# Editing a minibinder against polynucleotide kinase

The binder covers a surface of polynucleotide kinase formed by helices and neighbouring loops, where aliphatic and aromatic side chains lie among polar and charged ones. The binder has 83 residues and makes most of its contacts through its first helix.

Target sequence: MKNILVENLNLKLKEGHAVCFDFDGVIHKYSKGWQDGSIYDEYNKEIINLMCFLQKAGIPIFICSTREPMQIISWWNKQGFWCEAVSISNDKTFWNDLNCIGVTNRKLPAQLYIDDRAYNYSEQTMKEIILDLSVKE

Starting binder: GRSEIAERYGRNAEILADAVLAHRAARRYPDNPGVSRADIRELRRLMERAFDLVDDDGTAEEIEDQRRRIRRAIAEVERKARQ

This is the structural model for those sequences.
């Protein structure tokens, strides 16, 4: 896949280094939480647009989920998106493919993890994190 | 051929790249004496419109027209910055 405007975009991301997306709660809206294990909800168009944009900018994209990879792959490929999803083979320790979306249940290296249940650690102290977690709107 | 969905996401990615370029142009030139505050506001307006078109499933024609407007605005600001 050609990078459309990589040199002029100057993103805060490194080309060739993967970005990892969680599935449930990120790609899959998952509004009712766990039900019967099916993929029962709409996908998040915002996230699909982001995945396409990053991949075309030269960023490998993979999905990491506790779901069986083939369930996600079958679902993704039925949507008719810009590329297919494939399972990341067990002997790969990183993902660098720009022609498809990787899917795995292993936490492979990525420069950024997009997850609805993440805390952005940036050298905060224990006190700062505890107090941050104690103040809710 | 590719599905309408695949083509939509492809077009969206291209205009998002243009929106990023407009965003960066608006940040690069605000202190340049050849570039007015109105020029910067226009770049930001065009960038915001691009995101709106993506969010609202803009047509291929709307997206291509917006891309042309963005590229033209960036070129104009870059021309003014050289003066």
């Amino acid at each position: 896949m050609k990078n459309i405007l990589v040199e002029n975009l100057n993103l805060k991301l490194k080309e060739g280094h993967a970005v990892c997306f969680d599935f449930d709660g990120v790609i899959h809206k998952y509004s009712k939480g766990w039900q019967d294990g099916s993929i029962y909800d709409e996908y998040n168009k915002e996230i699909i647009n982001l995945m396409c944009f990053l991949q075309k900018a030269g960023i490998p994209i993979f999905i990491c989920s506790t779901r069986e990879p083939m369930q996600i792959i079958s679902w993704w490929n039925k949507q008719g998106f810009w590329c297919e999803a494939v399972s990341i083979s067990n002997d790969k320790t990183f993902w660098n493919d720009l022609n498809c979306i990787g899917v795995t249940n292993r936490k492979l290296p990525a420069q950024l993890y997009i997850d609805d249940r993440a805390y952005n650690y940036s050298e905060q102290t224990m006190k700062e994190i505890i107090l941050d977690l104690s103040v809710k709107e | 051929g590719r599905s309408e969905i695949a083509e939509r996401y492809g077009r969206n990615a291209e205009i998002l790249a243009d929106a990023v370029l407009a965003h960066r142009a608006a940040r690069r030139y605000p202190d340049n004496p050849g570039v007015s505050r109105a020029d910067i506001r226009e770049l930001r307006r065009l960038m915001e419109r691009a995101f709106d078109l993506v969010d609202d499933d803009g047509t291929a024609e709307e997206i291509e027209d917006q891309r042309r407007r963005i590229r033209r605005a960036i070129a104009e600001v870059e021309r003014k910055a050289r003066q």

All structures are predicted, and every effect described comes from a computed assessment of the interface, not from measurement. Each round makes one edit to the baseline, the best design up to that point.

## Round 1. Position 9

The binder edit is tyrosine 9 to asparagine. The tyrosine, in the first helix, rests against target Ile48, Asn49, Cys52, Phe81 and Trp82.

The modelled interface improves, and Asn9 enters the baseline. It touches only Cys52 and Trp82 but hydrogen-bonds to the Trp82 backbone, while binder Ala6 loses contact with Trp82. A well-placed polar bond may be worth more here than aromatic bulk.

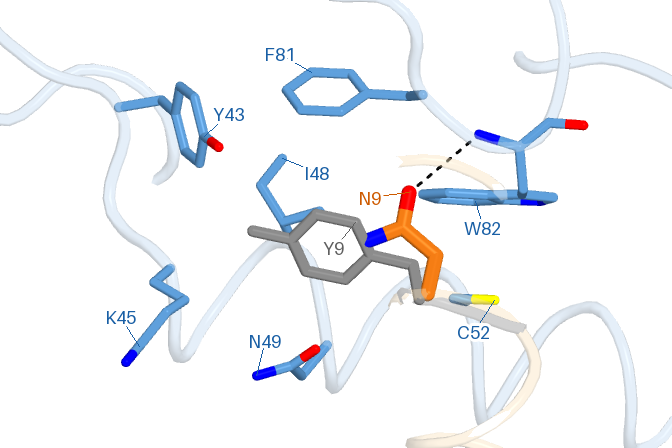
Tyrosine 9 to asparagine near target Asn49, Cys52, Phe81 and Trp82, with the old side chain gray, the new one orange and target residues blue. The close-ups each come from a single predicted structure, whose polar contacts are dashed; the description keeps to bonds found in a majority of the models.

## Round 2. Position 24

Arginine 24 to glutamine alters a first-helix residue that hydrogen-bonds to the backbone of target Asn8 and lies against target Leu9 and Asn10.

The score is essentially unchanged, so Arg24 stays. Glutamine only grazes Asn10, and binder Ala13 gains contact with target Lys56. The arginine's contacts appear dispensable.

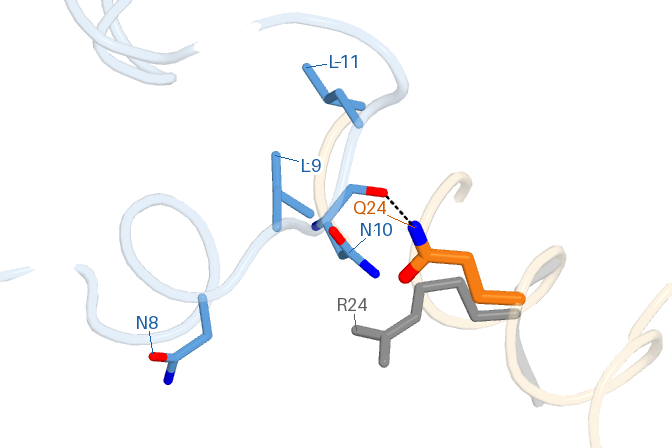
Arginine 24 to glutamine beside target Asn8, Leu9 and Asn10.

## Round 3. Position 10

The edit is glycine 10 to glutamate, in the first helix, where glycine makes only faint contact with target Cys52 and Lys56.

This variant is expected to be a stronger binder and becomes the baseline. Glu10 lies against Lys56 and Trp82 of the target and forms a salt bridge with the lysine. The gain plausibly comes from covering more surface while supplying a complementary charge.

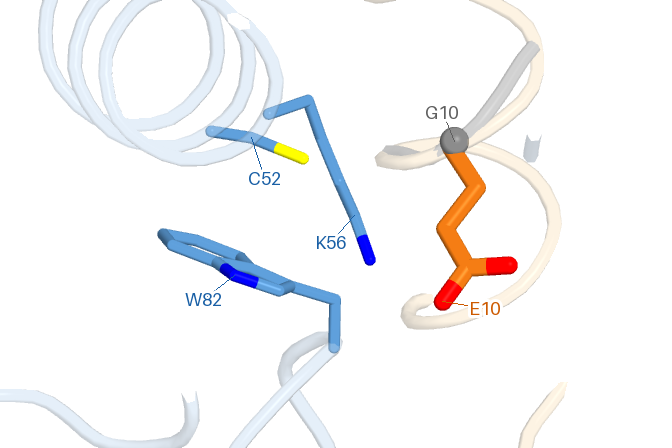
Glycine 10 to glutamate with target Cys52, Lys56 and Trp82.

## Round 4. Position 55

Aspartate 55 to lysine reverses a charge in the second helix. The aspartate has a backbone hydrogen bond with target Lys45 and sits near the like-charged target Glu46.

The modelled interface holds level, and Asp55 is retained. Lysine preserves the backbone bond and removes the pairing of like charges, which suggests that this repulsion costs little.

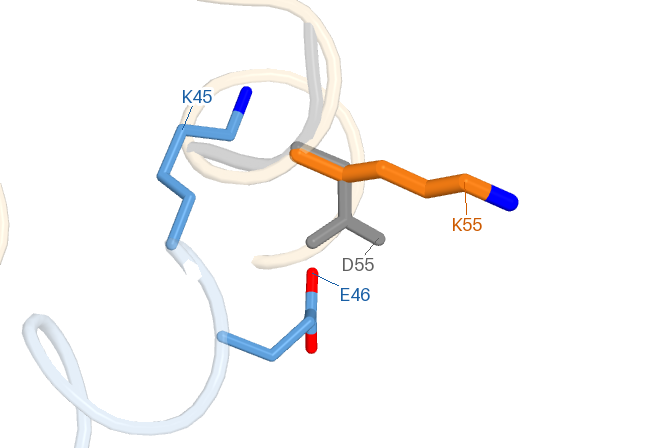
Aspartate 55 to lysine near target Lys45 and Glu46.

## Round 5. Position 10

Glutamate 10 to glutamine neutralises the residue that bridges to target Lys56 and touches target Trp82.

By the score, the variant is inferior. Glutamine hydrogen-bonds to Lys56, but the salt bridge and the packing against both residues disappear. Since the two side chains are similar in size, the negative charge probably matters.

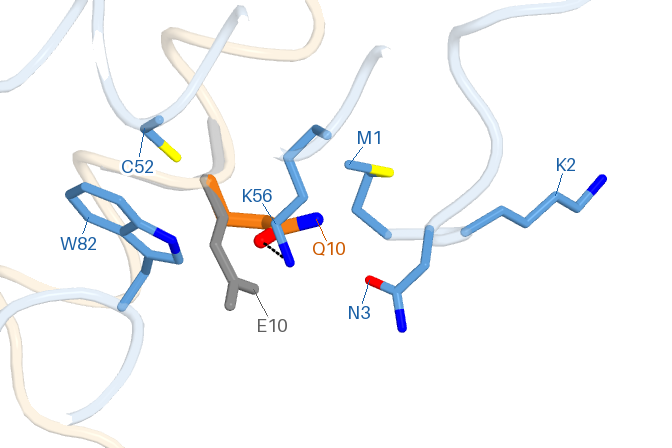
Glutamate 10 to glutamine with target Cys52, Lys56 and Trp82.

## Round 6. Position 20

The edit is valine 20 to methionine, at a first-helix site touching target Leu9 and Phe53.

The modelled interaction is about as strong as before, and valine remains. Methionine meets the same two residues, although binder Ala17 loses contact with Leu9. This nonpolar patch seems to accept either hydrophobic side chain without rewarding extra length.

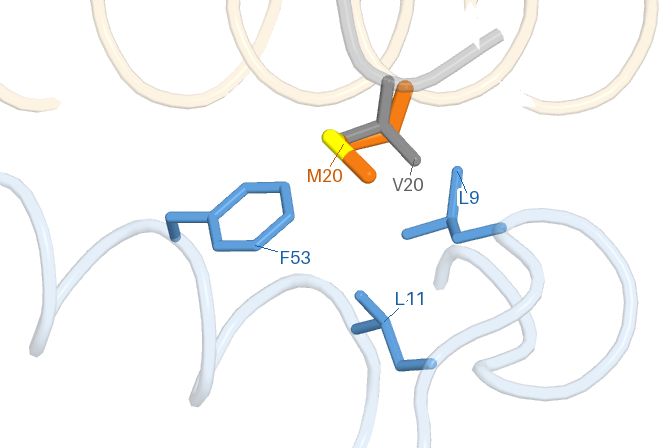
Valine 20 to methionine beside target Leu9, Leu11 and Phe53.

## Round 7. Position 12

Asparagine 12 to glutamine lengthens a first-helix side chain that both hydrogen-bonds to target Asn49 and nestles against it.

The modelled interface deteriorates sharply. Gln12 keeps a hydrogen bond but loses the close packing, and binder Asn9, Glu14 and Ala17 lose contact with target Cys52, Met1 and Ile4, respectively. The extra methylene may disturb how the helix sits.

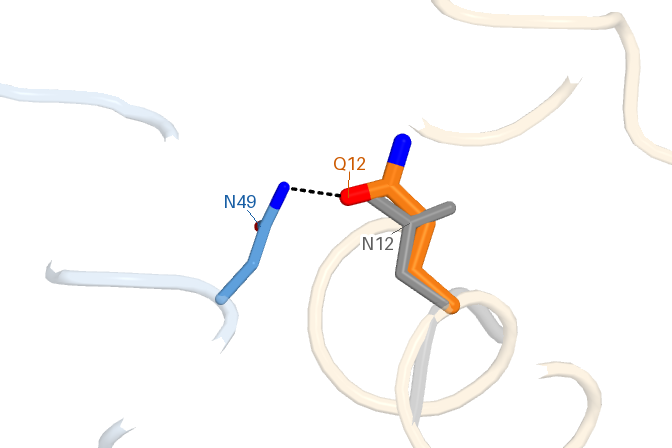
Asparagine 12 to glutamine next to target Asn49.

## Round 8. Position 14

Glutamate 14 to aspartate shortens a first-helix residue lying against target Met1.

The result is expected to be a weaker binder. Asp14 leaves Met1 and forms a salt bridge with target Lys56. Further along, binder Ala17 and Leu21 lose target Leu9, while Ala17 and Val20 meet target Leu5. The new ion pair apparently fails to offset the altered hydrophobic packing.

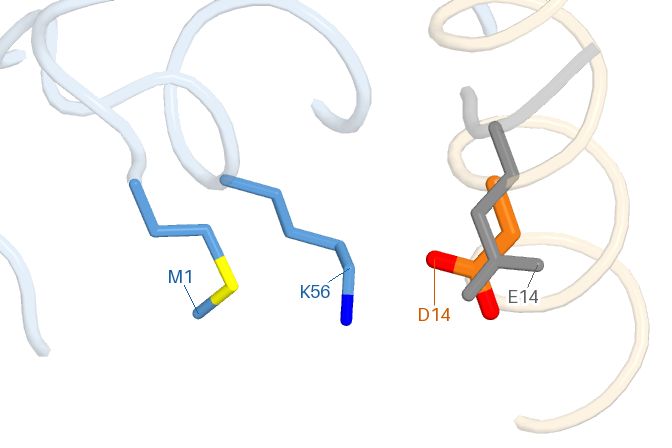
Glutamate 14 to aspartate with target Met1 and Lys56.

## Round 9. Position 55

Aspartate 55 to asparagine removes the charge near target Glu46, at the residue whose backbone bonds to target Lys45.

The score shows no real difference, and the baseline stands. Asn55 only brushes Glu46 and lacks the backbone bond. With acidic, basic and neutral residues faring alike, charge here seems unimportant.

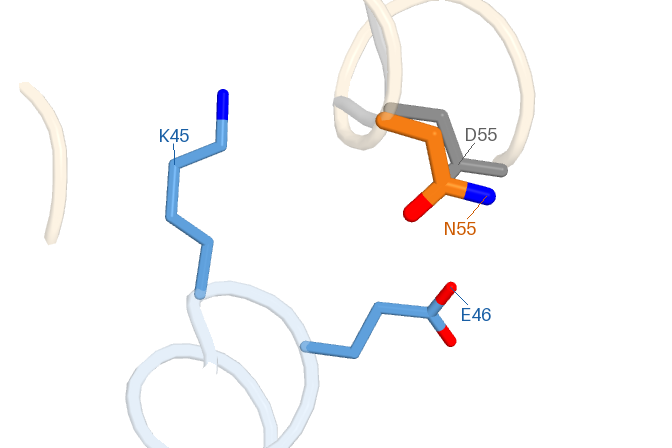
Aspartate 55 to asparagine near target Lys45 and Glu46.

## Round 10. Position 2

The edit is arginine 2 to glycine, in the binder's N-terminal loop, where arginine has no persistent contact with the target.

The modelled interaction gets weaker. Glycine makes no lasting contact either, and binder Glu10 no longer touches target Trp82. Any effect is probably indirect.

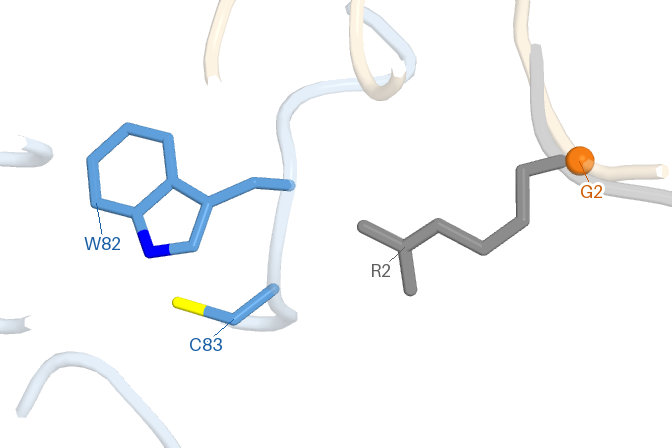
Arginine 2 to glycine with target Trp82 and Cys83.

## Round 11. Position 10

Glutamate 10 to lysine reverses the charge of the residue that pairs with target Lys56 and rests on target Trp82.

This design is inferior to the baseline by the score. Lys10 still touches Trp82 but loses Lys56. Taken with the glycine and glutamine variants, this points to the salt bridge as glutamate's likely advantage.

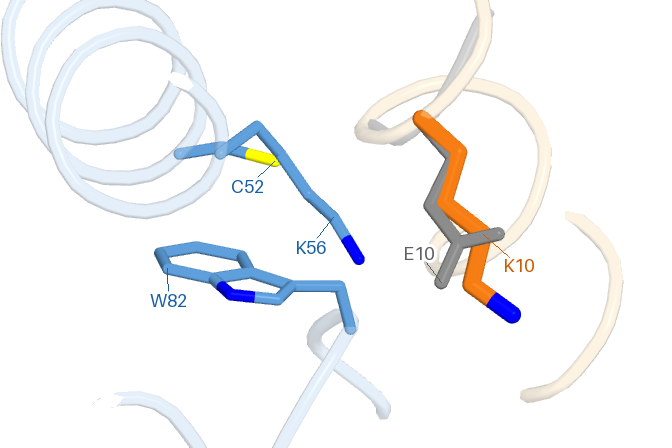
Glutamate 10 to lysine with target Cys52, Lys56 and Trp82.

## Round 12. Position 16

Leucine 16 to isoleucine changes the branching of a first-helix side chain set against target Phe53.

The modelled interface is comparable, so leucine is kept. Isoleucine maintains the Phe53 contact, while binder Val54 loses target Asn49. Either aliphatic shape appears to suit the aromatic ring.

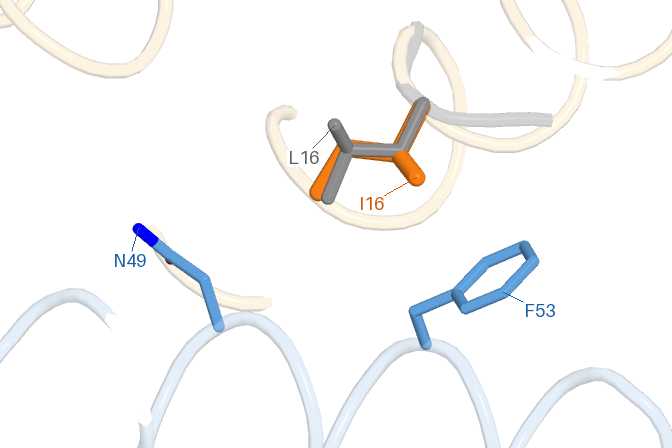
Leucine 16 to isoleucine beside target Asn49 and Phe53.

## Round 13. Position 24

Arginine 24 to glutamine returns, now on the baseline containing Glu10. Arginine still bonds to the backbone of target Asn8 and touches target Leu9 and Asn10.

Again the score hardly moves, and Arg24 remains. Glutamine merely skims target Asn10 and Leu11, supporting the inference that this position contributes little.

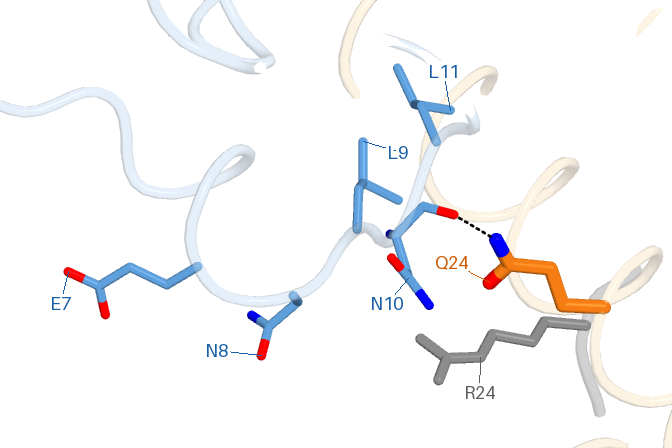
Arginine 24 to glutamine beside target Asn8, Leu9, Asn10 and Leu11.

## Round 14. Position 16

Leucine 16 to lysine puts a charged residue where leucine meets target Phe53.

The variant is expected to be a much weaker binder. The prediction yields no reliable bound arrangement, so its contacts cannot be described. Because isoleucine is tolerated, a likely cause is the cost of burying a charge at a hydrophobic contact.

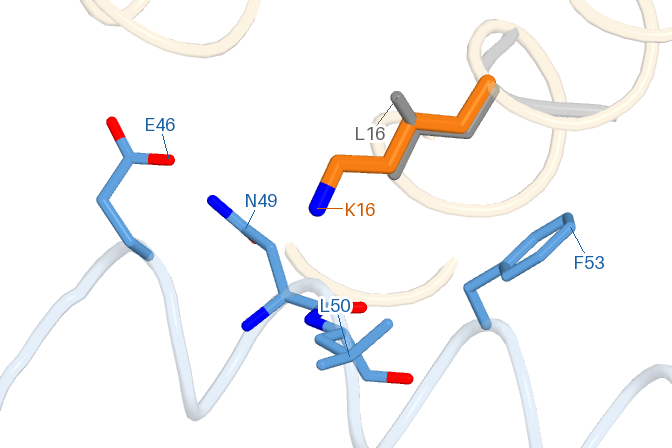
Leucine 16 to lysine, laid onto the baseline's pose, near target Asn49, Leu50 and Phe53.

## Round 15. Position 6

The edit is alanine 6 to glycine, early in the first helix. Alanine touches target Trp82 and shares a backbone-to-backbone hydrogen bond with target Gly80.

Predicted binding stays about the same, and alanine is retained. Glycine loses the Trp82 contact but keeps the hydrogen bond, which needs no side chain. The methyl group seems to add little.

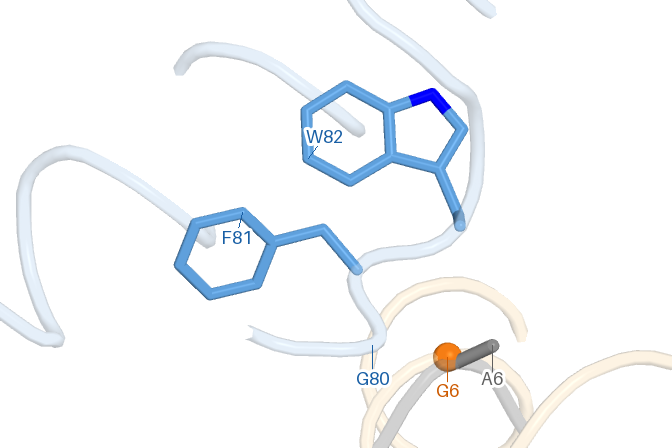
Alanine 6 to glycine with target Gly80, Phe81 and Trp82.

## Round 16. Position 9

Asparagine 9 to lysine replaces the residue that touches target Cys52 and Trp82 and bonds to the Trp82 backbone.

The modelled interaction gets far weaker. Lysine keeps both packing contacts, adds target Ile48 and hydrogen-bonds to target Asn49, but the backbone bond is gone, and binder Ile5 loses target Gly80. Tyrosine also lacks that bond, suggesting it matters; a charge in this largely nonpolar site may add a penalty.

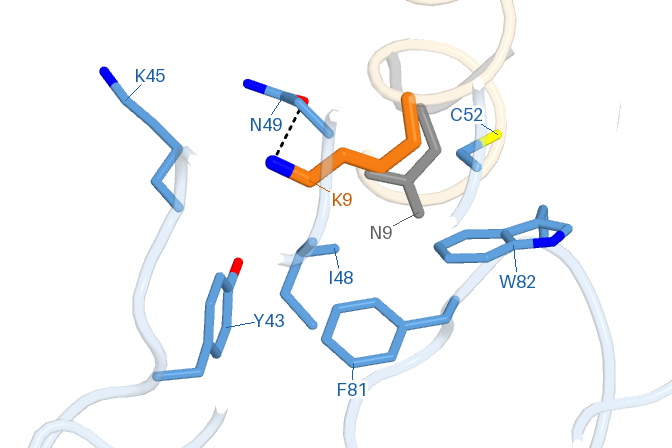
Asparagine 9 to lysine among target Ile48, Asn49, Cys52 and Trp82.

## Round 17. Position 2

Arginine 2 to phenylalanine places an aromatic ring in the N-terminal loop, where arginine forms no stable target contact.

The modelled interface deteriorates. Phenylalanine also finds no lasting partner, so the contacts do not explain why arginine is preferred to both replacements.

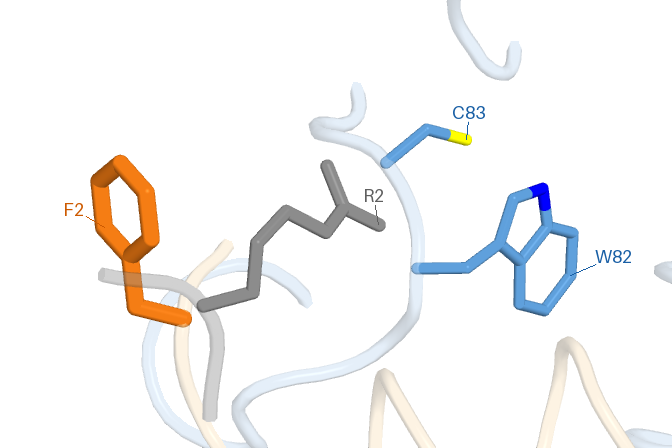
Arginine 2 to phenylalanine with target Trp82 and Cys83.

## The final design

The best design carries two edits, tyrosine 9 to asparagine and glycine 10 to glutamate. It is far superior to the starting binder by the score, and its interface is predicted with confidence.

Final binder: GRSEIAERNERNAEILADAVLAHRAARRYPDNPGVSRADIRELRRLMERAFDLVDDDGTAEEIEDQRRRIRRAIAEVERKARQ

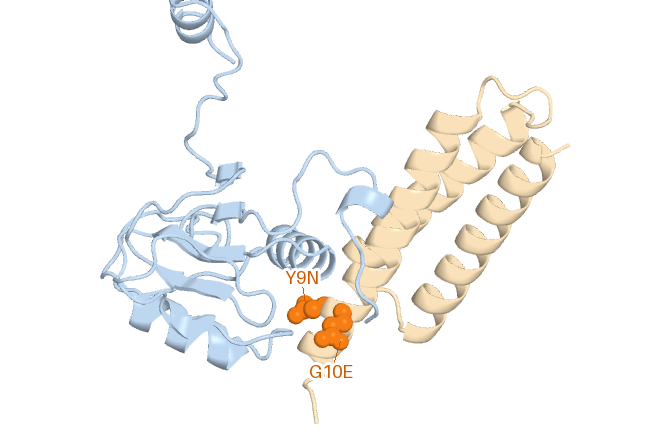
The final complex, with the target pale blue, the binder pale orange and the side chains that differ from the start as orange spheres.

## What the target asks of a binder

The predictions favor short, neutral amides at binder positions 9 and 12: one asparagine bonds to the backbone of target Trp82, and the other fits against target Asn49. They favor glutamate at position 10, paired with target Lys56, and glutamate over aspartate at position 14, beside target Met1.

Target Phe53 and Leu9 appear to want hydrophobic partners, with leucine or isoleucine serving at binder position 16 and valine or methionine at 20. Positions 6, 24 and 55 tolerate the substitutions tried, whereas Arg2 is best kept, for reasons that remain unclear.

The predictions most strongly disfavor lysine at 9 or 16 and glutamine at 12, and they also argue against losing the negative charge at 10. Additional contacts alone do not make a better modelled interface: a small side chain with a well-placed bond can outperform a large one that touches more of the target.